# Fitting a minibinder to a bacterial GNAT acetyltransferase

A phenylalanine sits on a helix of this bacterial GNAT family acetyltransferase, an aromatic ring among polar and acidic neighbours. The site around it extends across several strands and loops.

Target sequence: MHILLETDRLKITEMTMDMAMDVHKNSLDEDIRRFVPDEVFETLEDAKETIEFIMSQYNATEGPLIYALITKEEDTNIGYVQLVPIGDGKWEIGYHVAKQYTGKGYATEAVNAFLPVITERVGISEVYGIRLLENKASGRVLEKCGFETFFTGEGPYHDGVYEISKSVWKKAVSGYCLQQGGV

Starting binder: MKLTLEELLQIGREIMKEIMKELNIENAKKTGQSLDLPSSSSNRLMKEYMKVQAEVFRIYREQQQ

Predicted starting complex, target first:
């Protein structure tokens, strides 16, 4: 298990093929079917193909980077956190926590810890969060992680046009800028 | 002429750059939004990444027959 980082309750890890059953089962969530049907892996083989793709991207610099969320207490795979290129040097945060683990602060904990680490790895200072306006839980996660909304209105989301919110997270340069004669 | 898996994967990454460009243009047309605004196509981009890689592996396996 290649651990990217740990939080109080989570190991954020590279995906491995032995996670295929968990990835398959987690994707059958009714919210995924409703909002992101393209991420439903109806068969174990679909999940295996997806994990094979994901594993191929960890040494790349331009593709999606997707990490499993594993609880420390029970070593349970409860979802993922990801950084996905969306063109023109821009990247979007993504995450999912399985239904039975929602409402416990896991998504906020994961995203908060992930952003500084993954943006340093990719060499970027801004990350976008784009959500359905009606998805208040996602809005709370992004807000708690320091994303600032800059657009609300109609926009593309999945296969349609919806009322959405766009926000941005900016890496803090909290007094460590050596260009300006730091210590 | 047979390509290595790594050569096929690199071709796949180049194809994905073009698909991403086209998806961003398509989203701008649908909404009238500037190309300067990021659009949410991350799930759709993921779907396209998986399709391209599946095709890469299909071609590679057929070369081994």
């Amino acid at each position: 298990m290649h651990i990217l980082l740990e939080t109080d309750r989570l190991k954020i890890t590279e995906m491995t093929m032995d996670m295929a059953m968990d990835v398959h089962k987690n994707s059958l969530d009714e919210d995924i079917r409703r909002f992101v049907p393209d991420e439903v892996f109806e068969t174990l083989e679909d999940a295996k193909e997806t994990i094979e793709f994901i594993m191929s991207q960890y040494n790349a610099t331009e593709g999606p980077l997707i990490y499993a969320l594993i609880t420390k207490e029970e070593d349970t795979n409860i979802g993922y956190v990801q950084l996905v290129p969306i063109g023109d040097g821009k990247w979007e945060i993504g995450y999912h926590v399985a239904k039975q683990y929602t409402g416990k602060g896991y998504a906020t904990e994961a995203v908060n810890a992930f952003l500084p680490v993954i943006t340093e790895r990719v060499g970027i200072s801004e990350v976008y969060g784009i959500r359905l306006l009606e998805n208040k839980a996602s809005g709370r996660v992004l807000e708690k992680c320091g994303f600032e909304t800059f657009f609300t209105g109609e926009g593309p989301y999945h296969d349609g046009v919806y009322e959405i919110s766009k926000s941005v997270w900016k890496k803090a340069v909290s007094g460590y800028c050596l260009q300006q004669g730091g210590v | 002429m047979k390509l290595t898996l790594e050569e096929l994967l690199q071709i796949g990454r180049e194809i994905m750059k073009e698909i991403m460009k086209e998806l961003n243009i398509e989203n701008a047309k649908k909404t009238g939004q500037s190309l300067d605004l990021p659009s949410s196509s991350s799930n759709r981009l993921m779907k396209e990444y998986m399709k391209v890689q599946a095709e890469v592996f299909r071609i590679y396996r057929e070369q081994q027959q």

The 65-residue binder meets the target with two helices and the loop between them. Its M46, Y49, M50 and Q53 gather around that ring, target F53. Each step makes one change to the binder and is compared with the best design so far. Every structure and binding outcome here comes from computation, and none has been measured.

## Step 1: M20R

Q: Does the M20R variant gain or lose predicted affinity?

A: Neither; predicted affinity is about the same. On helix 1, binder M20 rests against target P85, I86 and G87. Arginine keeps only I86 of these but adds a salt bridge to target E62, which may offset the lost packing. Methionine stays.

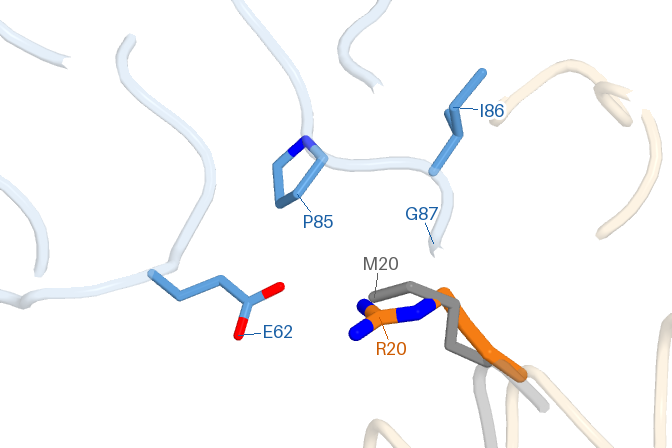
M20R, with the old side chain in gray, the new one in orange, and target E62, P85, I86 and G87 in blue. In every panel, a dashed line is a polar contact in that particular model; some don't hold up in repeat predictions, and the text doesn't count them.

## Step 2: L45R

Q: After L45R, how well is this binder expected to bind?

A: Probably about as well as before. Binder L45, on helix 2, leans on target I86, which arginine only grazes. New hydrogen bonds from binder S41 to target E92 may compensate. The change is not kept.

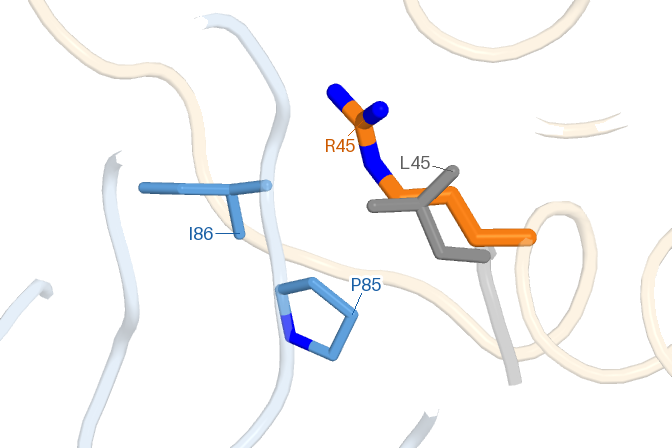
L45R beside target P85 and I86.

## Step 3: L37V

Q: L37V: good idea or bad idea for binding?

A: Neither, really. Predicted binding holds steady. In the binder's loop, L37 just brushes target F150 and K166. Valine settles against target K90, Y128 and F150, and its backbone hydrogen-bonds to K166. However, binder P38 loses its hold on Y128 and F150, so the packing seems mostly to pass between neighbours. Leucine stays.

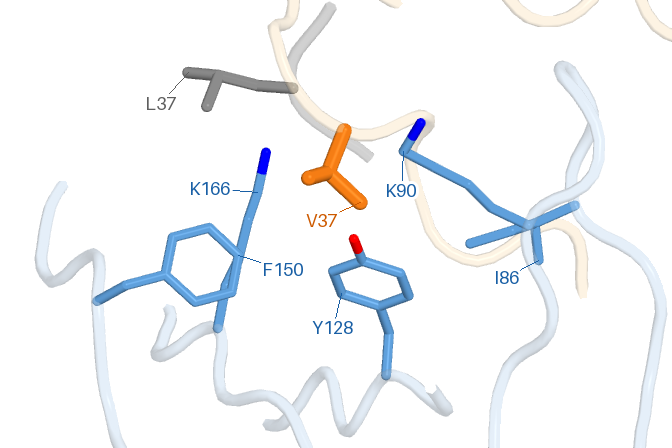
L37V among target K90, Y128, F150 and K166.

## Step 4: P38D

Q: Does P38D raise or lower predicted affinity?

A: It lowers predicted affinity. The binder's loop proline lies against target Y128 and F150, with a backbone hydrogen bond to K166. The aspartate variant cannot be placed reliably, so its contacts are unknown. Plausibly, a charge suits those aromatic rings poorly, and the loop misses proline's stiffness. Proline stays.

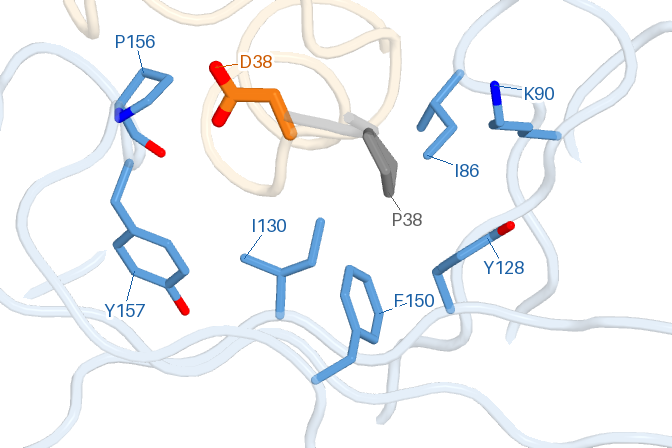
P38D laid onto the earlier design's pose, with target K90, Y128, I130 and F150.

## Step 5: S39N

Q: How well should the binder bind after S39N?

A: Probably far better than before. Binder S39, also in the loop, only skims target I86, I130, P156 and K166. Asparagine packs against P156 and hydrogen-bonds to K166, suggesting that its longer polar side chain spans a gap that serine cannot. Binder P38 also gains contact with target K90, though helix 2 loses some packing. S39N is carried forward.

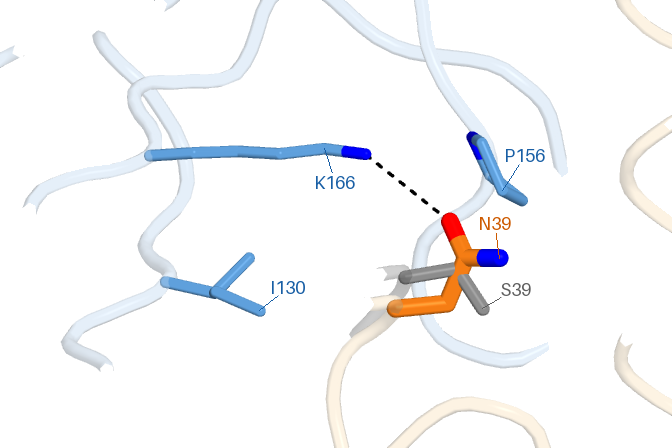
S39N with target I130, P156 and K166.

## Step 6: K47Y

Q: Is K47Y a good idea or a bad one?

A: A bad one; predicted binding drops. Binder K47, on helix 2, lies against target D38, while tyrosine finds no lasting partner. A flexible, positive side chain probably suits this acidic loop better than a neutral ring, and contacts gained elsewhere do not make up the difference. Lysine stays.

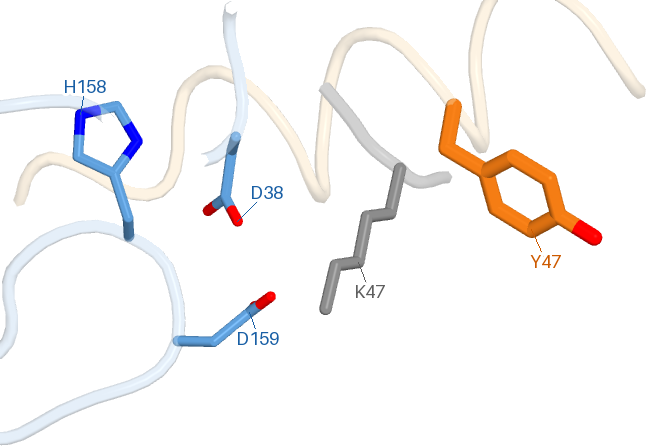
K47Y near target D38, H158 and D159.

## Step 7: Q53L

Q: Does the Q53L variant gain or lose modelled affinity?

A: It loses a great deal of modelled affinity. Binder Q53, on helix 2, sits against target F53 (the matching numbers are a coincidence). Leucine might seem a natural partner for that ring, yet the variant has no dependable placement on the target. The contacts do not explain why. The change is dropped.

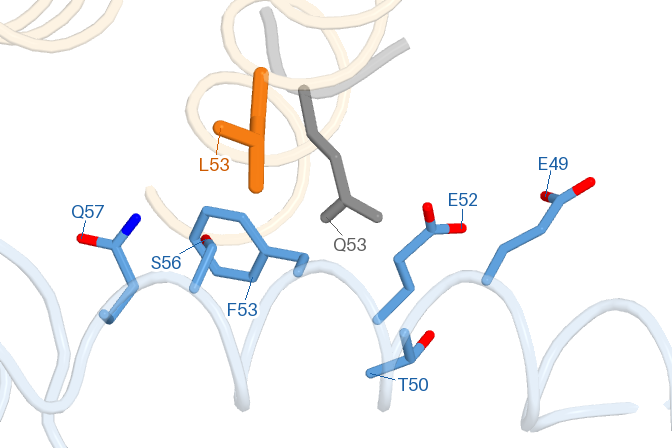
Q53L with target E49, T50, E52, F53, S56 and Q57.

## Step 8: K30W

Q: With K30W, how well is the binder predicted to bind?

A: Probably far less well than before. Binder K30, on helix 1, touches target V161. With tryptophan, the binder's position becomes uncertain. The bulky ring may not fit where a flexible lysine does, though there is no trustworthy structure to confirm this. Lysine stays.

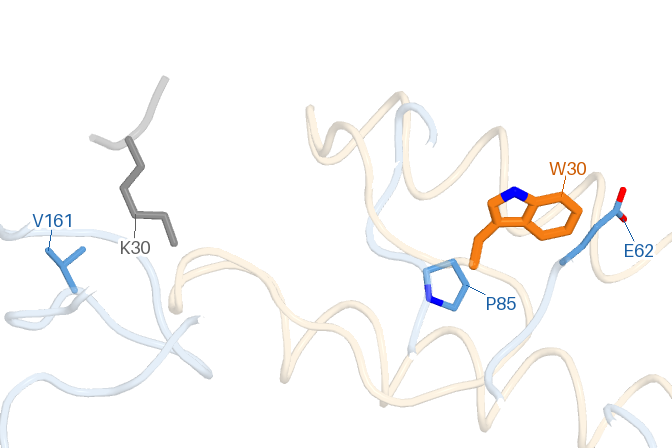
K30W laid onto the earlier design's pose, with target E62, P85 and V161.

## Step 9: Q53F

Q: Q53F: good idea or bad idea for binding?

A: Good idea; predicted affinity rises sharply. Like glutamine, the new phenylalanine meets target F53, but now ring meets ring. Since leucine fares so poorly, a broad, flat aromatic surface seems to matter more than greasiness alone. Elsewhere, binder Q33 gains target F151 and binder S41 gains target Y157, while binder N39 loses its contacts with target P156 and K166. The best design so far is now S39N+Q53F.

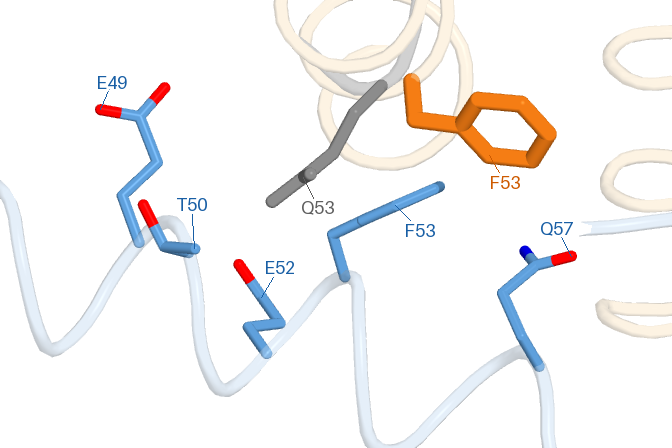
Q53F with target E49, T50, E52, F53 and Q57.

## Step 10: L45V

Q: Is L45V expected to gain or lose affinity?

A: It is expected to gain. Both side chains reach target I86 from helix 2, but with valine, binder M20 and Y49 also contact target P85. The shorter side chain may let both helices sit more snugly on this strand, although some contacts elsewhere are lost. The best design so far becomes S39N+Q53F+L45V.

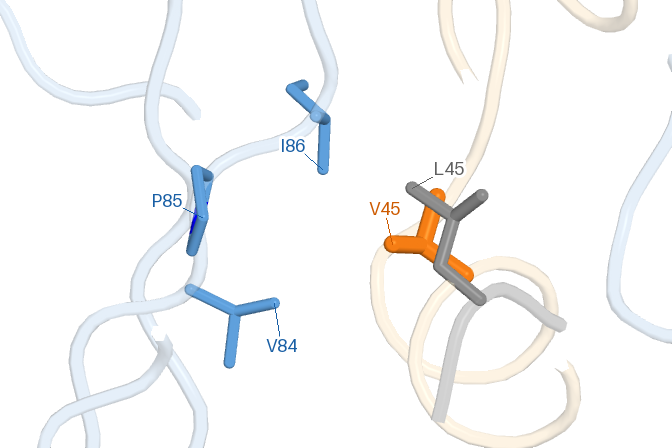
L45V beside target V84, P85 and I86.

## Step 11: F57Y

Q: After F57Y, how well should this binder bind?

A: Probably less well than before. Binder F57, a turn beyond position 53 on helix 2, covers target E52, F53 and S56. Tyrosine retains only E52. Its extra hydroxyl, which needs room and a polar partner or water, may draw the ring away from the other two. Phenylalanine stays.

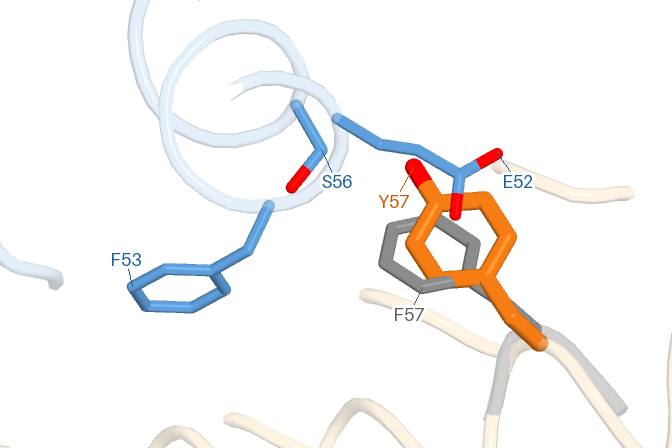
F57Y with target E52, F53 and S56.

## Step 12: K47R

Q: Is K47R good or bad for predicted binding?

A: Neither, really. Predicted binding holds steady. In the best design so far, binder K47 forms salt bridges with target D38 and D159. Arginine preserves both and adds a hydrogen bond to target H158. Together with the tyrosine result, this suggests that positive charge is what counts here. Lysine stays.

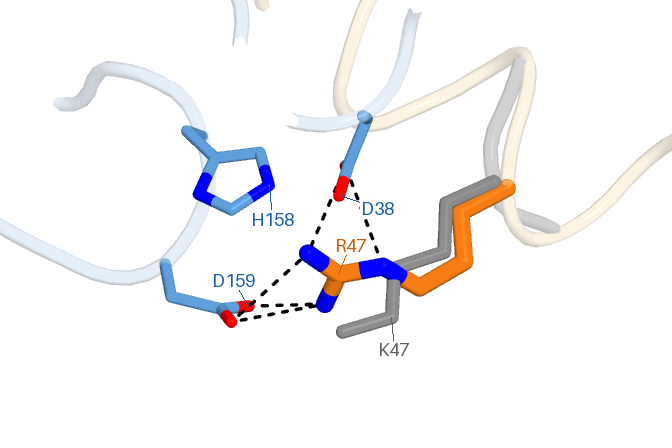
K47R near target D38, H158 and D159.

## Step 13: R61F

Q: Does R61F raise or lower computed affinity?

A: Neither; computed affinity is essentially unchanged. Binder R61, near the end of helix 2, forms a salt bridge with target E52, which phenylalanine hardly reaches. The bridge may be worth little, as is common where water competes for charges at an interface's edge. Arginine stays.

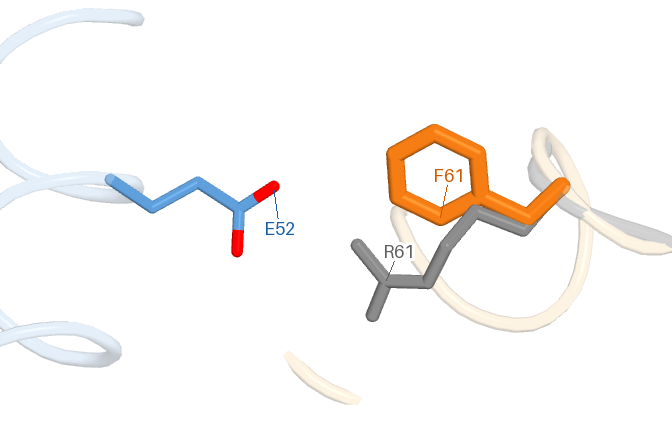
R61F beside target E52.

## Step 14: R13A

Q: How well is the binder expected to bind after R13A?

A: Probably about as well as before. From helix 1, binder R13 hydrogen-bonds to target Q57 and the backbone of S56. Alanine makes no consistent contact, and binder Q10 loses its hydrogen bond to target E62. But binder E14 no longer sits close to the like charge of E62, which may balance those losses. Arginine stays.

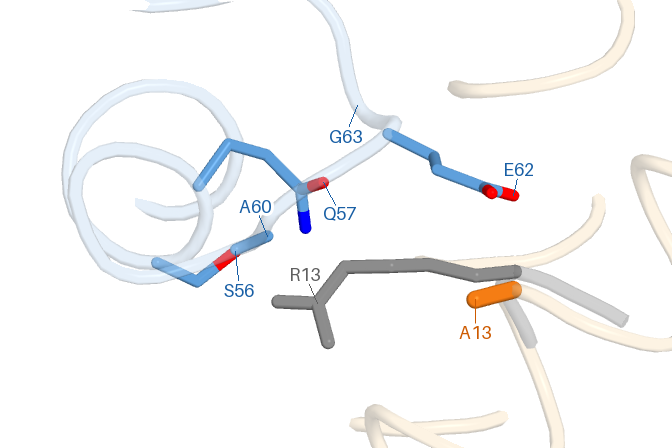
R13A with target S56, Q57, A60, E62 and G63.

## Step 15: R61G

Q: R61G: good idea or bad idea?

A: Neither; modelled binding stays about level. Glycine removes the binder's side chain altogether, and with it the salt bridge to target E52. As both a large ring and no side chain are tolerated, this position probably contributes little. The change is not kept.

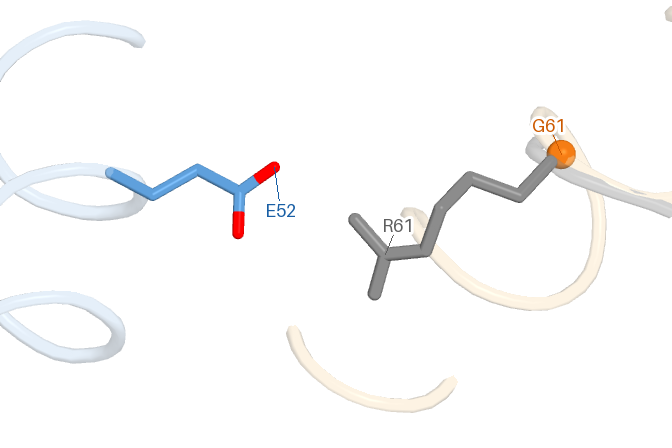
R61G beside target E52.

## Step 16: F53K

Q: Does the binder gain or lose predicted affinity with F53K?

A: It loses predicted affinity. Lysine still touches target F53, and adds packing with target E49 and T50, a hydrogen bond to T50 and a salt bridge to D46. The binder also shifts, rearranging the contacts of helix 1. The new interactions apparently cannot replace the pairing of two aromatic rings. Phenylalanine stays.

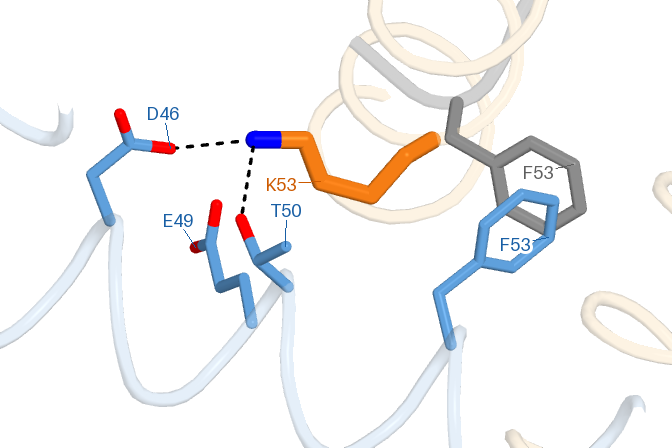
F53K, with the old binder laid onto the new pose, near target D46, E49, T50 and F53.

## Step 17: S41D

Q: After S41D, how well should this binder bind?

A: Probably about as well as before. Binder S41, in the loop, rests on target Y157 and hydrogen-bonds to the backbone of H158. Aspartate does both and also reaches target I130. Binder N43, however, loses its own packing against Y157 and its bond to the H158 backbone, perhaps cancelling the gain. Serine stays.

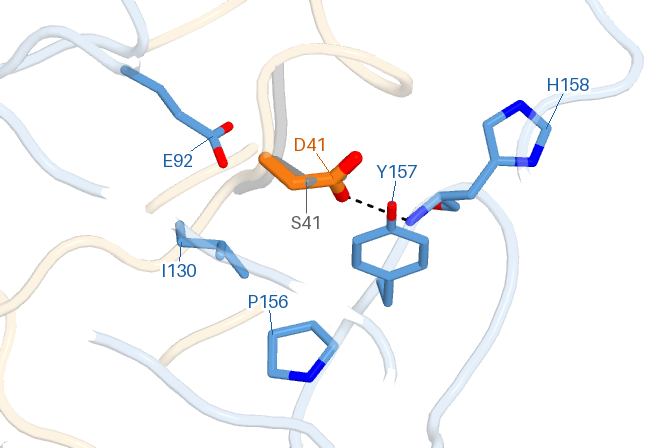
S41D among target E92, I130, P156, Y157 and H158.

## The best design

The best of the series is S39N+Q53F+L45V. It is predicted to bind far better than the start, and its interface is modelled with confidence.

Final sequence: MKLTLEELLQIGREIMKEIMKELNIENAKKTGQSLDLPNSSSNRVMKEYMKVFAEVFRIYREQQQ

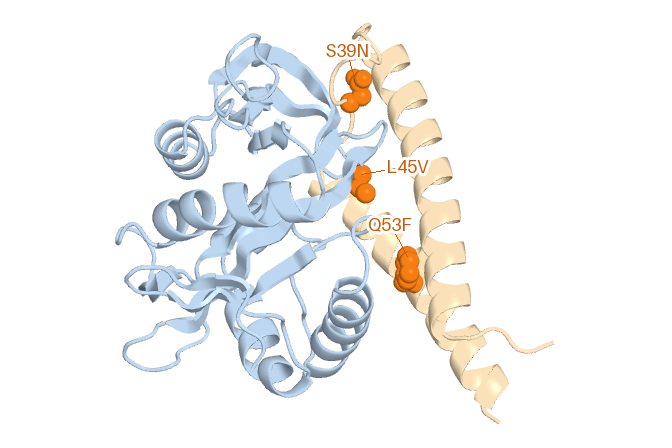
The whole final complex, with the target in pale blue, the binder in pale orange and the side chains of S39N+Q53F+L45V as orange spheres.

## What this target wants

Around target F53, the predictions favor aromatic and methionine side chains: binder M46, Y49, M50, F53 and F57. Phenylalanine is the best residue tried at both 53 and 57. Along the target strand from V84 to G87, they favor a compact valine at binder position 45, accompanied by packing from M20 and a hydrogen bond from N24.

In the binder's loop, they favor proline at 38, against target Y128 and F150, and asparagine at 39, although its direct contacts do not persist in the final model. Binder position 47 does best with a positive charge, either lysine or arginine, facing target D38 and D159.

Binder positions 13, 20, 37, 41 and 61 tolerate the alternatives tried, with no clear predicted gain. The predictions argue against aspartate at 38, tyrosine at 47 or 57 and lysine at 53, and most strongly against leucine at 53 and tryptophan at 30.